Side-chain changes in a nanobody against bleomycin resistance protein

The target is the bleomycin resistance protein from Actinomycetes.

Target sequence: MPKPQLFPSVIYRDFDTGAAFLAELGFVEVLVVRDESDPTRVEHSQFRWRDNGGLMAGSVRPDSEHAKESRVGTGGVYLVVDTDAEVDRVHARALAAGGTSIREPEDMDYGGRGSTVRDPEGNEWSIGSYPGE

Starting nanobody (the binder, numbered sequentially along the chain): QVQLVESGGGLVQAGGSLRLSCAASGLTSSNYVAGWFRQAPGKEREFVAAILPRDRKGYADSVKGRFTISRDNSKNTQYLQMNSLKPEDTAVYYCAADEEIEGTHVEYLAYWGQGTQVTVSS

The predicted pose of the binder on its target:
Amino acid sequence: MPKPQLFPSVIYRDFDTGAAFLAELGFVEVLVVRDESDPTRVEHSQFRWRDNGGLMAGSVRPDSEHAKESRVGTGGVYLVVDTDAEVDRVHARALAAGGTSIREPEDMDYGGRGSTVRDPEGNEWSIGSYPGE
Amino acid sequence: QVQLVESGGGLVQAGGSLRLSCAASGLTSSNYVAGWFRQAPGKEREFVAAILPRDRKGYADSVKGRFTISRDNSKNTQYLQMNSLKPEDTAVYYCAADEEIEGTHVEYLAYWGQGTQVTVSS
Repeated sequence: MPKPQLFPSVIYRDFDTGAAFLAELGFVEVLVVRDESDPTRVEHSQFRWRDNGGLMAGSVRPDSEHAKESRVGTGGVYLVVDTDAEVDRVHARALAAGGTSIREPEDMDYGGRGSTVRDPEGNEWSIGSYPGE
Repeated sequence: QVQLVESGGGLVQAGGSLRLSCAASGLTSSNYVAGWFRQAPGKEREFVAAILPRDRKGYADSVKGRFTISRDNSKNTQYLQMNSLKPEDTAVYYCAADEEIEGTHVEYLAYWGQGTQVTVSS
């Protein structure tokens, strides 16, 4: 399997709540490195999406340009799932986990099914069964 | 060119301990990412532990508090200390490493060992 070369980066004010939401979308937590002086803050984390790729996430850090407050809630990616039915299931789990529906699940003109949710901190996650091309 | 060789596996009773070693040769830097993974029969390989640059350590939830990863750079050897072992820990354990220090995701490390069997009997 080719090594992925693109990983989205997401910054949370409340990492543990954000990570719980990511798990409900279908991300698998691989590694979490907590700050030594404040364990409620996460310096670095890695999540896997299905069988290739994933994302990296951390806590807001006021003294970091890439983790500053203004980066909270600015994330957005398209996540591929296997089936039309999984699009609906992920959307429902996301809402139950505190997300907001931006686009209800619907069939797409180009094939497959799609939906979009916003997480509790404002990141937008599109979920679709169309594999991309 | 880089080779990783695991040792220290074996049979142990539940509640026991083992220390796995992974000797590396051919590394060009002492500043590398180190990791351990395991695979039980019929299951996917799963992450166990890693040391990232600047000695930052991460663990899978299933092993936190029981397993400790460490590294001795003078010997180019990484270790996995496994305490309070459970039958669920039975697997082939693989060490892994990568000399790319920026942006490395631990599930995509460049170099892998051949594995060592750990069997935990009830």

Every structure and effect described here comes from a model's predictions, not from measurement.

The first step made the swaps Thr104Val and Glu107Leu in the binder's CDR3, and the result was more likely to bind than the start, by the model. Valine kept threonine's hydrogen bond to the target's Gln46, as a bond made through backbone allows. Glu107 had lain against the target's Val30 and formed a salt bridge with its Arg48, whereas leucine packed against both. Arginine has a hydrocarbon stem, so nonpolar contact may have compensated for the lost charge pair. The swaps, whose effects could not be separated, both entered the running best.

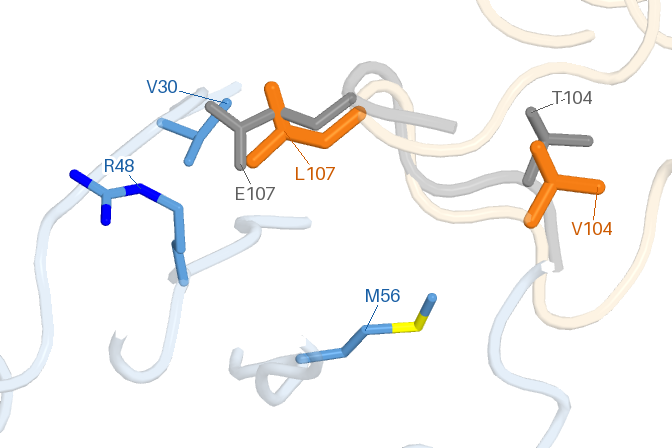
Glu107Leu and Thr104Val are shown with the target's Val30, Arg48 and Met56, with old side chains gray, new ones orange and target residues blue. Throughout, dashed lines are the polar contacts of just the one model drawn; the text counts only contacts that most of the models share.

Step two paired Val33Ile in CDR1 with Tyr108Trp in CDR3 and was expected to reduce affinity sharply. The binder's Val33 had no lasting contact with the target. Tyr108 had rested on the target's Pro4 and Phe7 and hydrogen-bonded to the backbone of its Gly53. Both side chains grew, but the model could not place the variant reliably, which left the cause open. The pair was dropped.

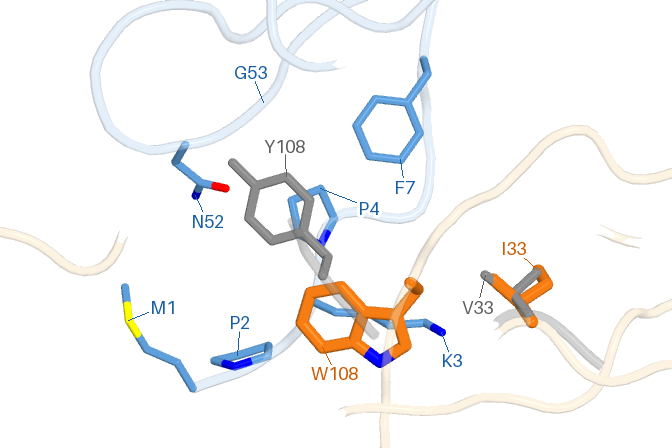
Tyr108Trp and Val33Ile are overlaid on the earlier pose, with the target's Pro4, Phe7 and Gly53.

With Arg56Met in CDR2 and Gly103Glu in CDR3, the binder became more likely to bind, by the model. Arg56 had formed a salt bridge with the target's Glu43, and methionine lay against the neighboring His44 instead. Gly103 had only grazed the target's Phe7 and Met56, while glutamate had a side chain to pack on that methionine. Again a salt bridge gave way to packing, perhaps because exposed charge pairs gain little over contact with water. Both swaps joined the running best.

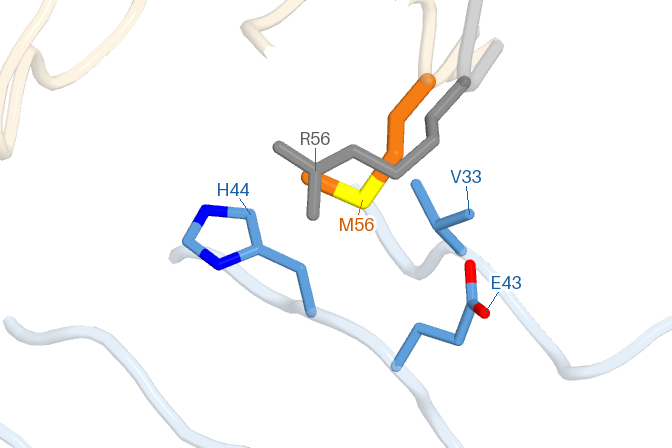
Arg56Met is shown with the target's Val33, Glu43 and His44.

Next came Glu103Phe and His105Tyr, both in CDR3, and a large reduction in affinity was expected. Phenylalanine still touched the target's Met56. Tyr105 kept histidine's contacts with the target's Phe7 and Gln46 and its hydrogen bond to the Phe47 backbone, but lost the target's Met56. The binder's Tyr108 also left the target's Phe7 and Gly53, moving its hydrogen bond to the backbone of Asp51. The bulkier rings may have nudged the loop out of position, and neither was kept.

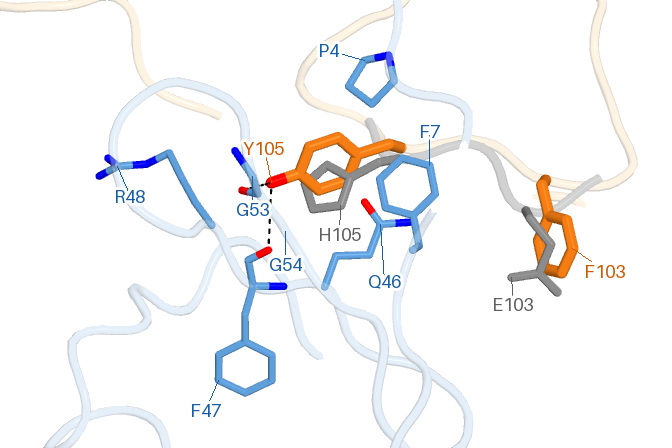
His105Tyr and Glu103Phe are shown with the target's Phe7, Gln46, Phe47 and Gly53.

Lys57Arg in CDR2 and Val104Ile in CDR3 left the design far less likely to bind, by the model. Lysine had brushed the target's Val33, and arginine brushed its Val32 through Arg34. Isoleucine packed on the target's Met56 but lacked valine's backbone hydrogen bond to Gln46, and the binder's own Met56 gained contact with the target's Val33. The lost bond may have mattered, though these contacts hardly explained so large a drop. The running best stood.

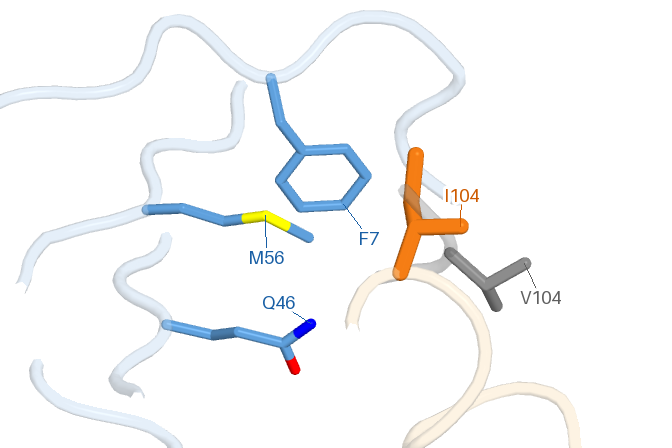
Val104Ile is shown with the target's Phe7, Gln46 and Met56.

Step six combined Leu52Trp in CDR2 with Tyr108Arg and was expected to reduce affinity greatly. The binder's Leu52 had packed on the target's Leu31, a natural nonpolar match. In the running best, Tyr108 covered the target's Lys3, Pro4, Phe7 and Gly53. No dependable pose emerged, but tryptophan might have been too bulky at 52, and arginine would have put a positive charge near Lys3. Both were discarded.

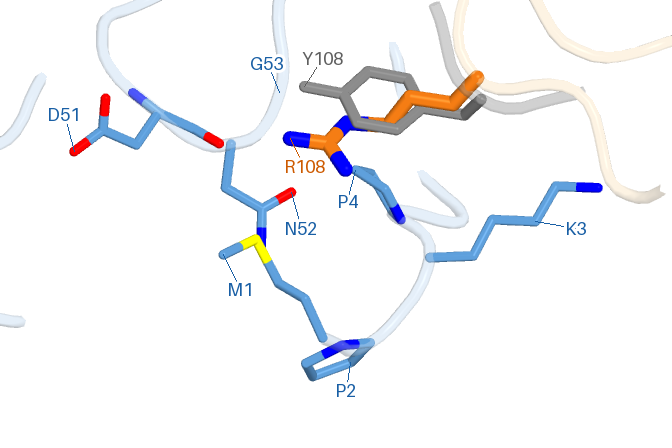
Tyr108Arg is overlaid on the earlier pose, with the target's Lys3, Pro4 and Gly53.

Affinity was also expected to fall steeply with Val104Arg and Tyr108Gln, so neither was retained. A long, charged side chain replaced the compact valine whose position hydrogen-bonded to the target's Gln46, and glutamine offered no ring to the target's Pro4 and Phe7. Either could have been responsible, since the model found no convincing arrangement to inspect.

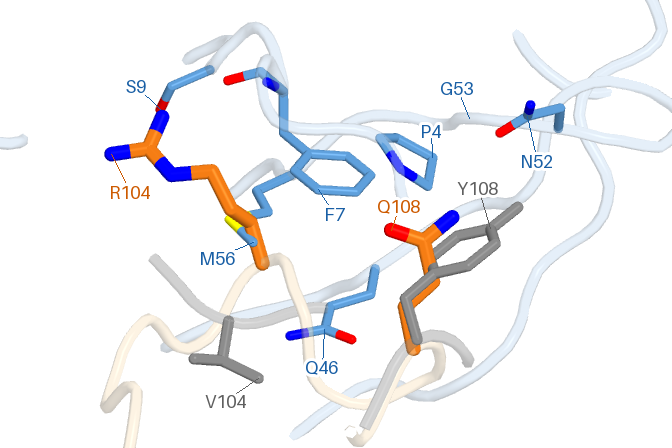
Tyr108Gln and Val104Arg are overlaid on the earlier pose, with the target's Pro4, Phe7, Gln46 and Met56.

The eighth step, Glu103Asp with Tyr108His, gave a variant much less likely to bind, by the model. Its placement was uncertain. Aspartate is one carbon shorter than glutamate and may have reached the target's Met56 less well, while histidine's smaller, more polar ring could have covered less of the target's Pro4 and Phe7. The running best was unchanged.

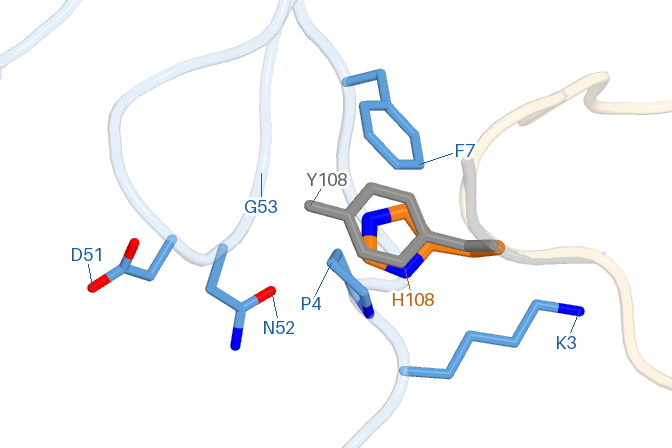
Tyr108His is overlaid on the earlier pose, with the target's Lys3, Pro4, Phe7 and Gly53.

Leu52Asp and the CDR3 swap Val106Tyr were together expected to reduce affinity severely, and were set aside. Both original residues had packed on the target's Leu31, and Val106 had also made a backbone hydrogen bond to its Gln46. The model offered no trustworthy pose. A carboxylate and a large ring plausibly suited that leucine less well than two modest aliphatic side chains.

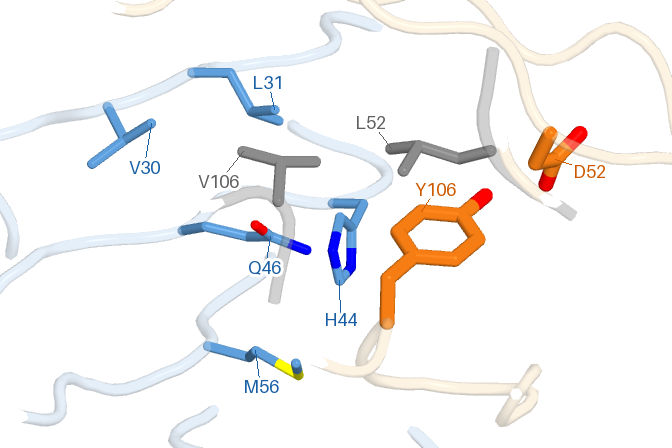
Val106Tyr and Leu52Asp are overlaid on the earlier pose, with the target's Val30, Leu31 and Gln46.

After Gly58Arg in CDR2 and Leu107Pro, the nanobody was far less likely to bind, by the model. Gly58 had sat just within reach of the target's Val33, possibly with little room for a side chain. Proline restricts the backbone and lacks the reach that let leucine meet the target's Val30 and Arg48. With no reliable pose these explanations stayed tentative, and the pair was abandoned.

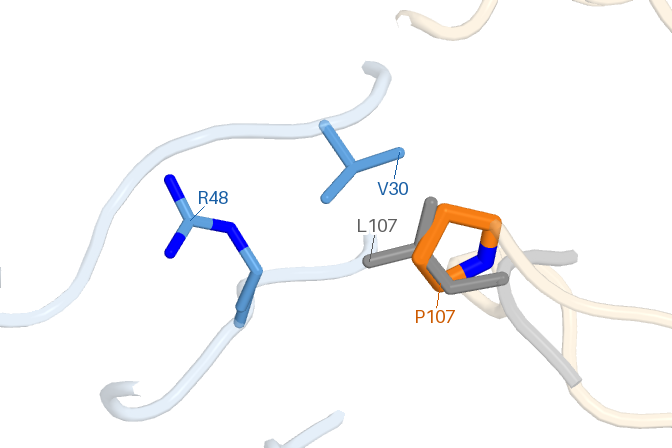
Leu107Pro is overlaid on the earlier pose, with the target's Val30 and Arg48.

Step eleven brought Leu107Ile and Tyr108Asp, with a large expected loss of affinity. The variant could not be positioned with confidence and was dropped. Isoleucine kept the nonpolar character facing the target's Val30 but branches closer to the backbone. Aspartate was the more drastic change, putting a small charged group where a ring had covered the target's Pro4 and Phe7.

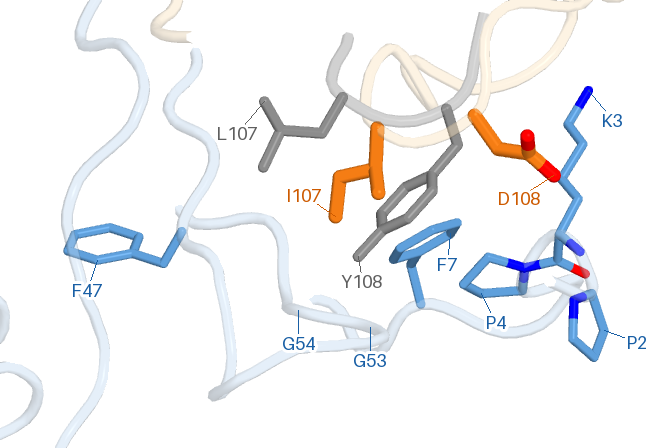
Tyr108Asp and Leu107Ile are overlaid on the earlier pose, with the target's Lys3, Pro4, Phe7 and Gly53.

By the model, Asp98Pro in CDR3 together with Tyr108Phe made binding much less likely. Proline removed the charge that had paired with the target's Lys3 and could have distorted the loop's base. Phenylalanine kept a ring but lacked tyrosine's hydroxyl. No credible pose distinguished these possibilities, and neither swap went forward.

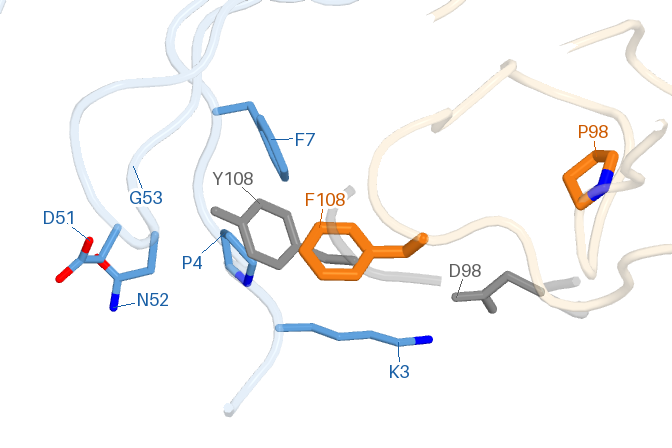
Tyr108Phe and Asp98Pro are shown with the target's Lys3, Pro4, Phe7 and Gly53.

Leu107Val with Tyr108Asp was expected to reduce affinity heavily and was also rejected. Valine would have offered less surface to the target's Val30 and Arg48, although the pose was too uncertain to tell. Because aspartate at 108 accompanied both isoleucine and valine at 107, neither of those could be judged on its own.

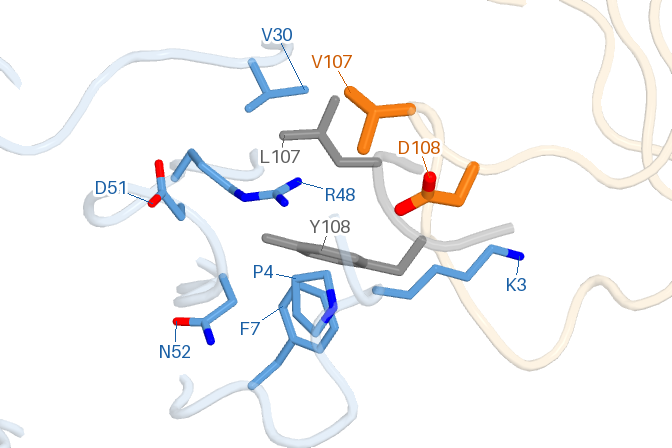
Tyr108Asp and Leu107Val are shown with the target's Pro4, Phe7, Val30 and Arg48.

In step fourteen, Gly58Lys and Asp98Glu produced a design far less likely to bind, by the model. It had no settled placement and was not kept. Glutamate preserved the charge facing the target's Lys3 but changed its reach. Lysine, like arginine before it, put a long positive side chain near the target's Val33, so crowding at 58 was a possible shared cause.

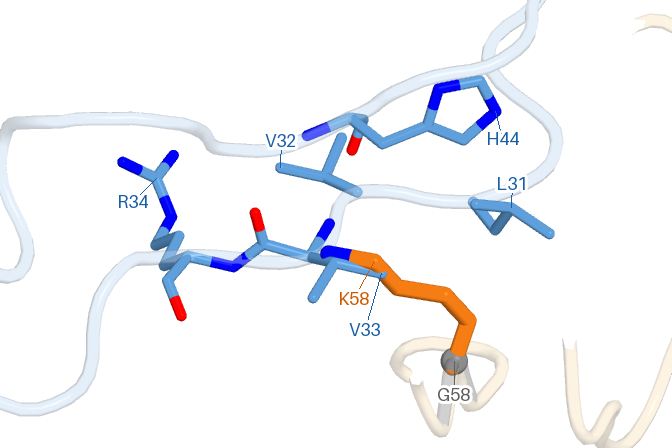
Gly58Lys is overlaid on the earlier pose, with the target's Leu31 through Arg34 and His44.

For Leu52His with Tyr108Asp, the expectation was a major reduction in affinity, and the running best stayed. Histidine brought a polar ring to the position facing the target's Leu31, though no firm pose showed its effect. Aspartate at 108 had now fared badly with three different partners, suggesting that the nearby Lys3 of the target could not make up for a missing ring.

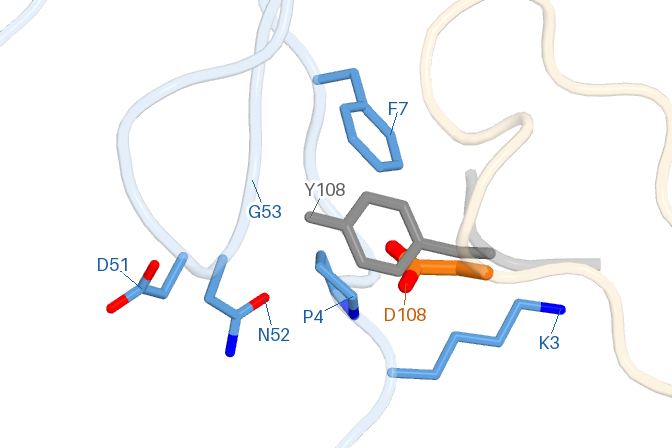
Tyr108Asp is overlaid on the earlier pose, with the target's Lys3, Pro4, Phe7 and Gly53.

Pro53Ala in CDR2, combined with Tyr108Trp, was expected to enhance affinity, and both swaps were kept. Neither proline nor alanine made steady contact with the target. Tryptophan gave up the hydrogen bond to the target's Gly53 but retained packing on its Lys3, Pro4, Phe7 and Gly53 and extended to Asn52 and Gly54. The binder's His105 also gained the target's Gly54, and the binder's Met56 gained the target's Val33. The broader ring may have helped, as may a looser CDR2. Tyr108Trp had also featured in step two, so that loss probably reflected Val33Ile or the different residues then at 53, 56 and 103.

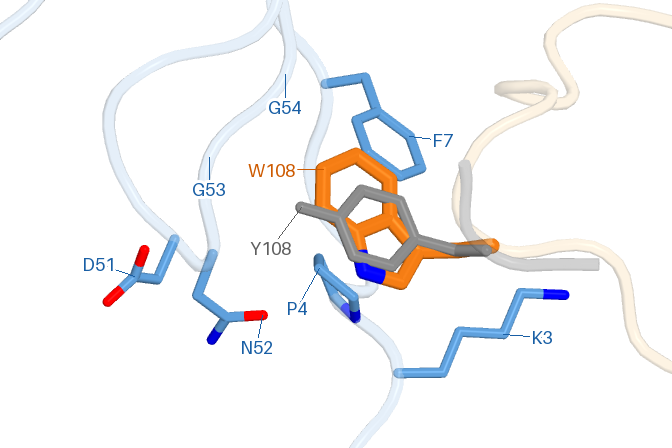
Tyr108Trp is shown with the target's Lys3, Pro4, Phe7 and Asn52 through Gly54.

This design was the best overall, carrying Pro53Ala, Arg56Met, Gly103Glu, Thr104Val, Glu107Leu and Tyr108Trp. It was far more likely to bind than the start, by the model, although confidence in its interface was only moderate.

Final sequence: QVQLVESGGGLVQAGGSLRLSCAASGLTSSNYVAGWFRQAPGKEREFVAAILARDMKGYADSVKGRFTISRDNSKNTQYLQMNSLKPEDTAVYYCAADEEIEEVHVLWLAYWGQGTQVTVSS

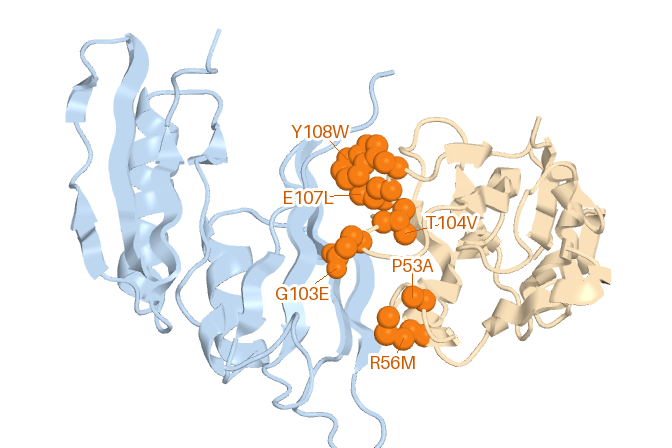
The final complex is shown with the target pale blue, the binder pale orange and side chains that differ from the start as orange spheres.

Against this target, the predictions favored an interface carried by binder positions 104 to 108. Valines at 104 and 106 made backbone hydrogen bonds to the target's Gln46, and His105 bonded to its Phe47 backbone while packing on Phe7. Leucine at 107 suited the target's Val30 and Arg48, and a large aromatic at 108, tryptophan in the best design, covered the target's Lys3, Pro4, Phe7 and Asn52 through Gly54. The binder's framework Phe47, Leu52 and Val106 supplied nonpolar contact to the target's Leu31, its Met56 met the target's Val33 and His44, and its Asp98 paired with the target's Lys3.

The predictions disfavored designs with small or charged residues at 108, more bulk at 104 to 106, polar or oversized replacements for Leu52, long basic side chains at 58, or proline at 98 or 107. Because every step changed two residues, these cautions apply more firmly to the combinations tried than to any single swap.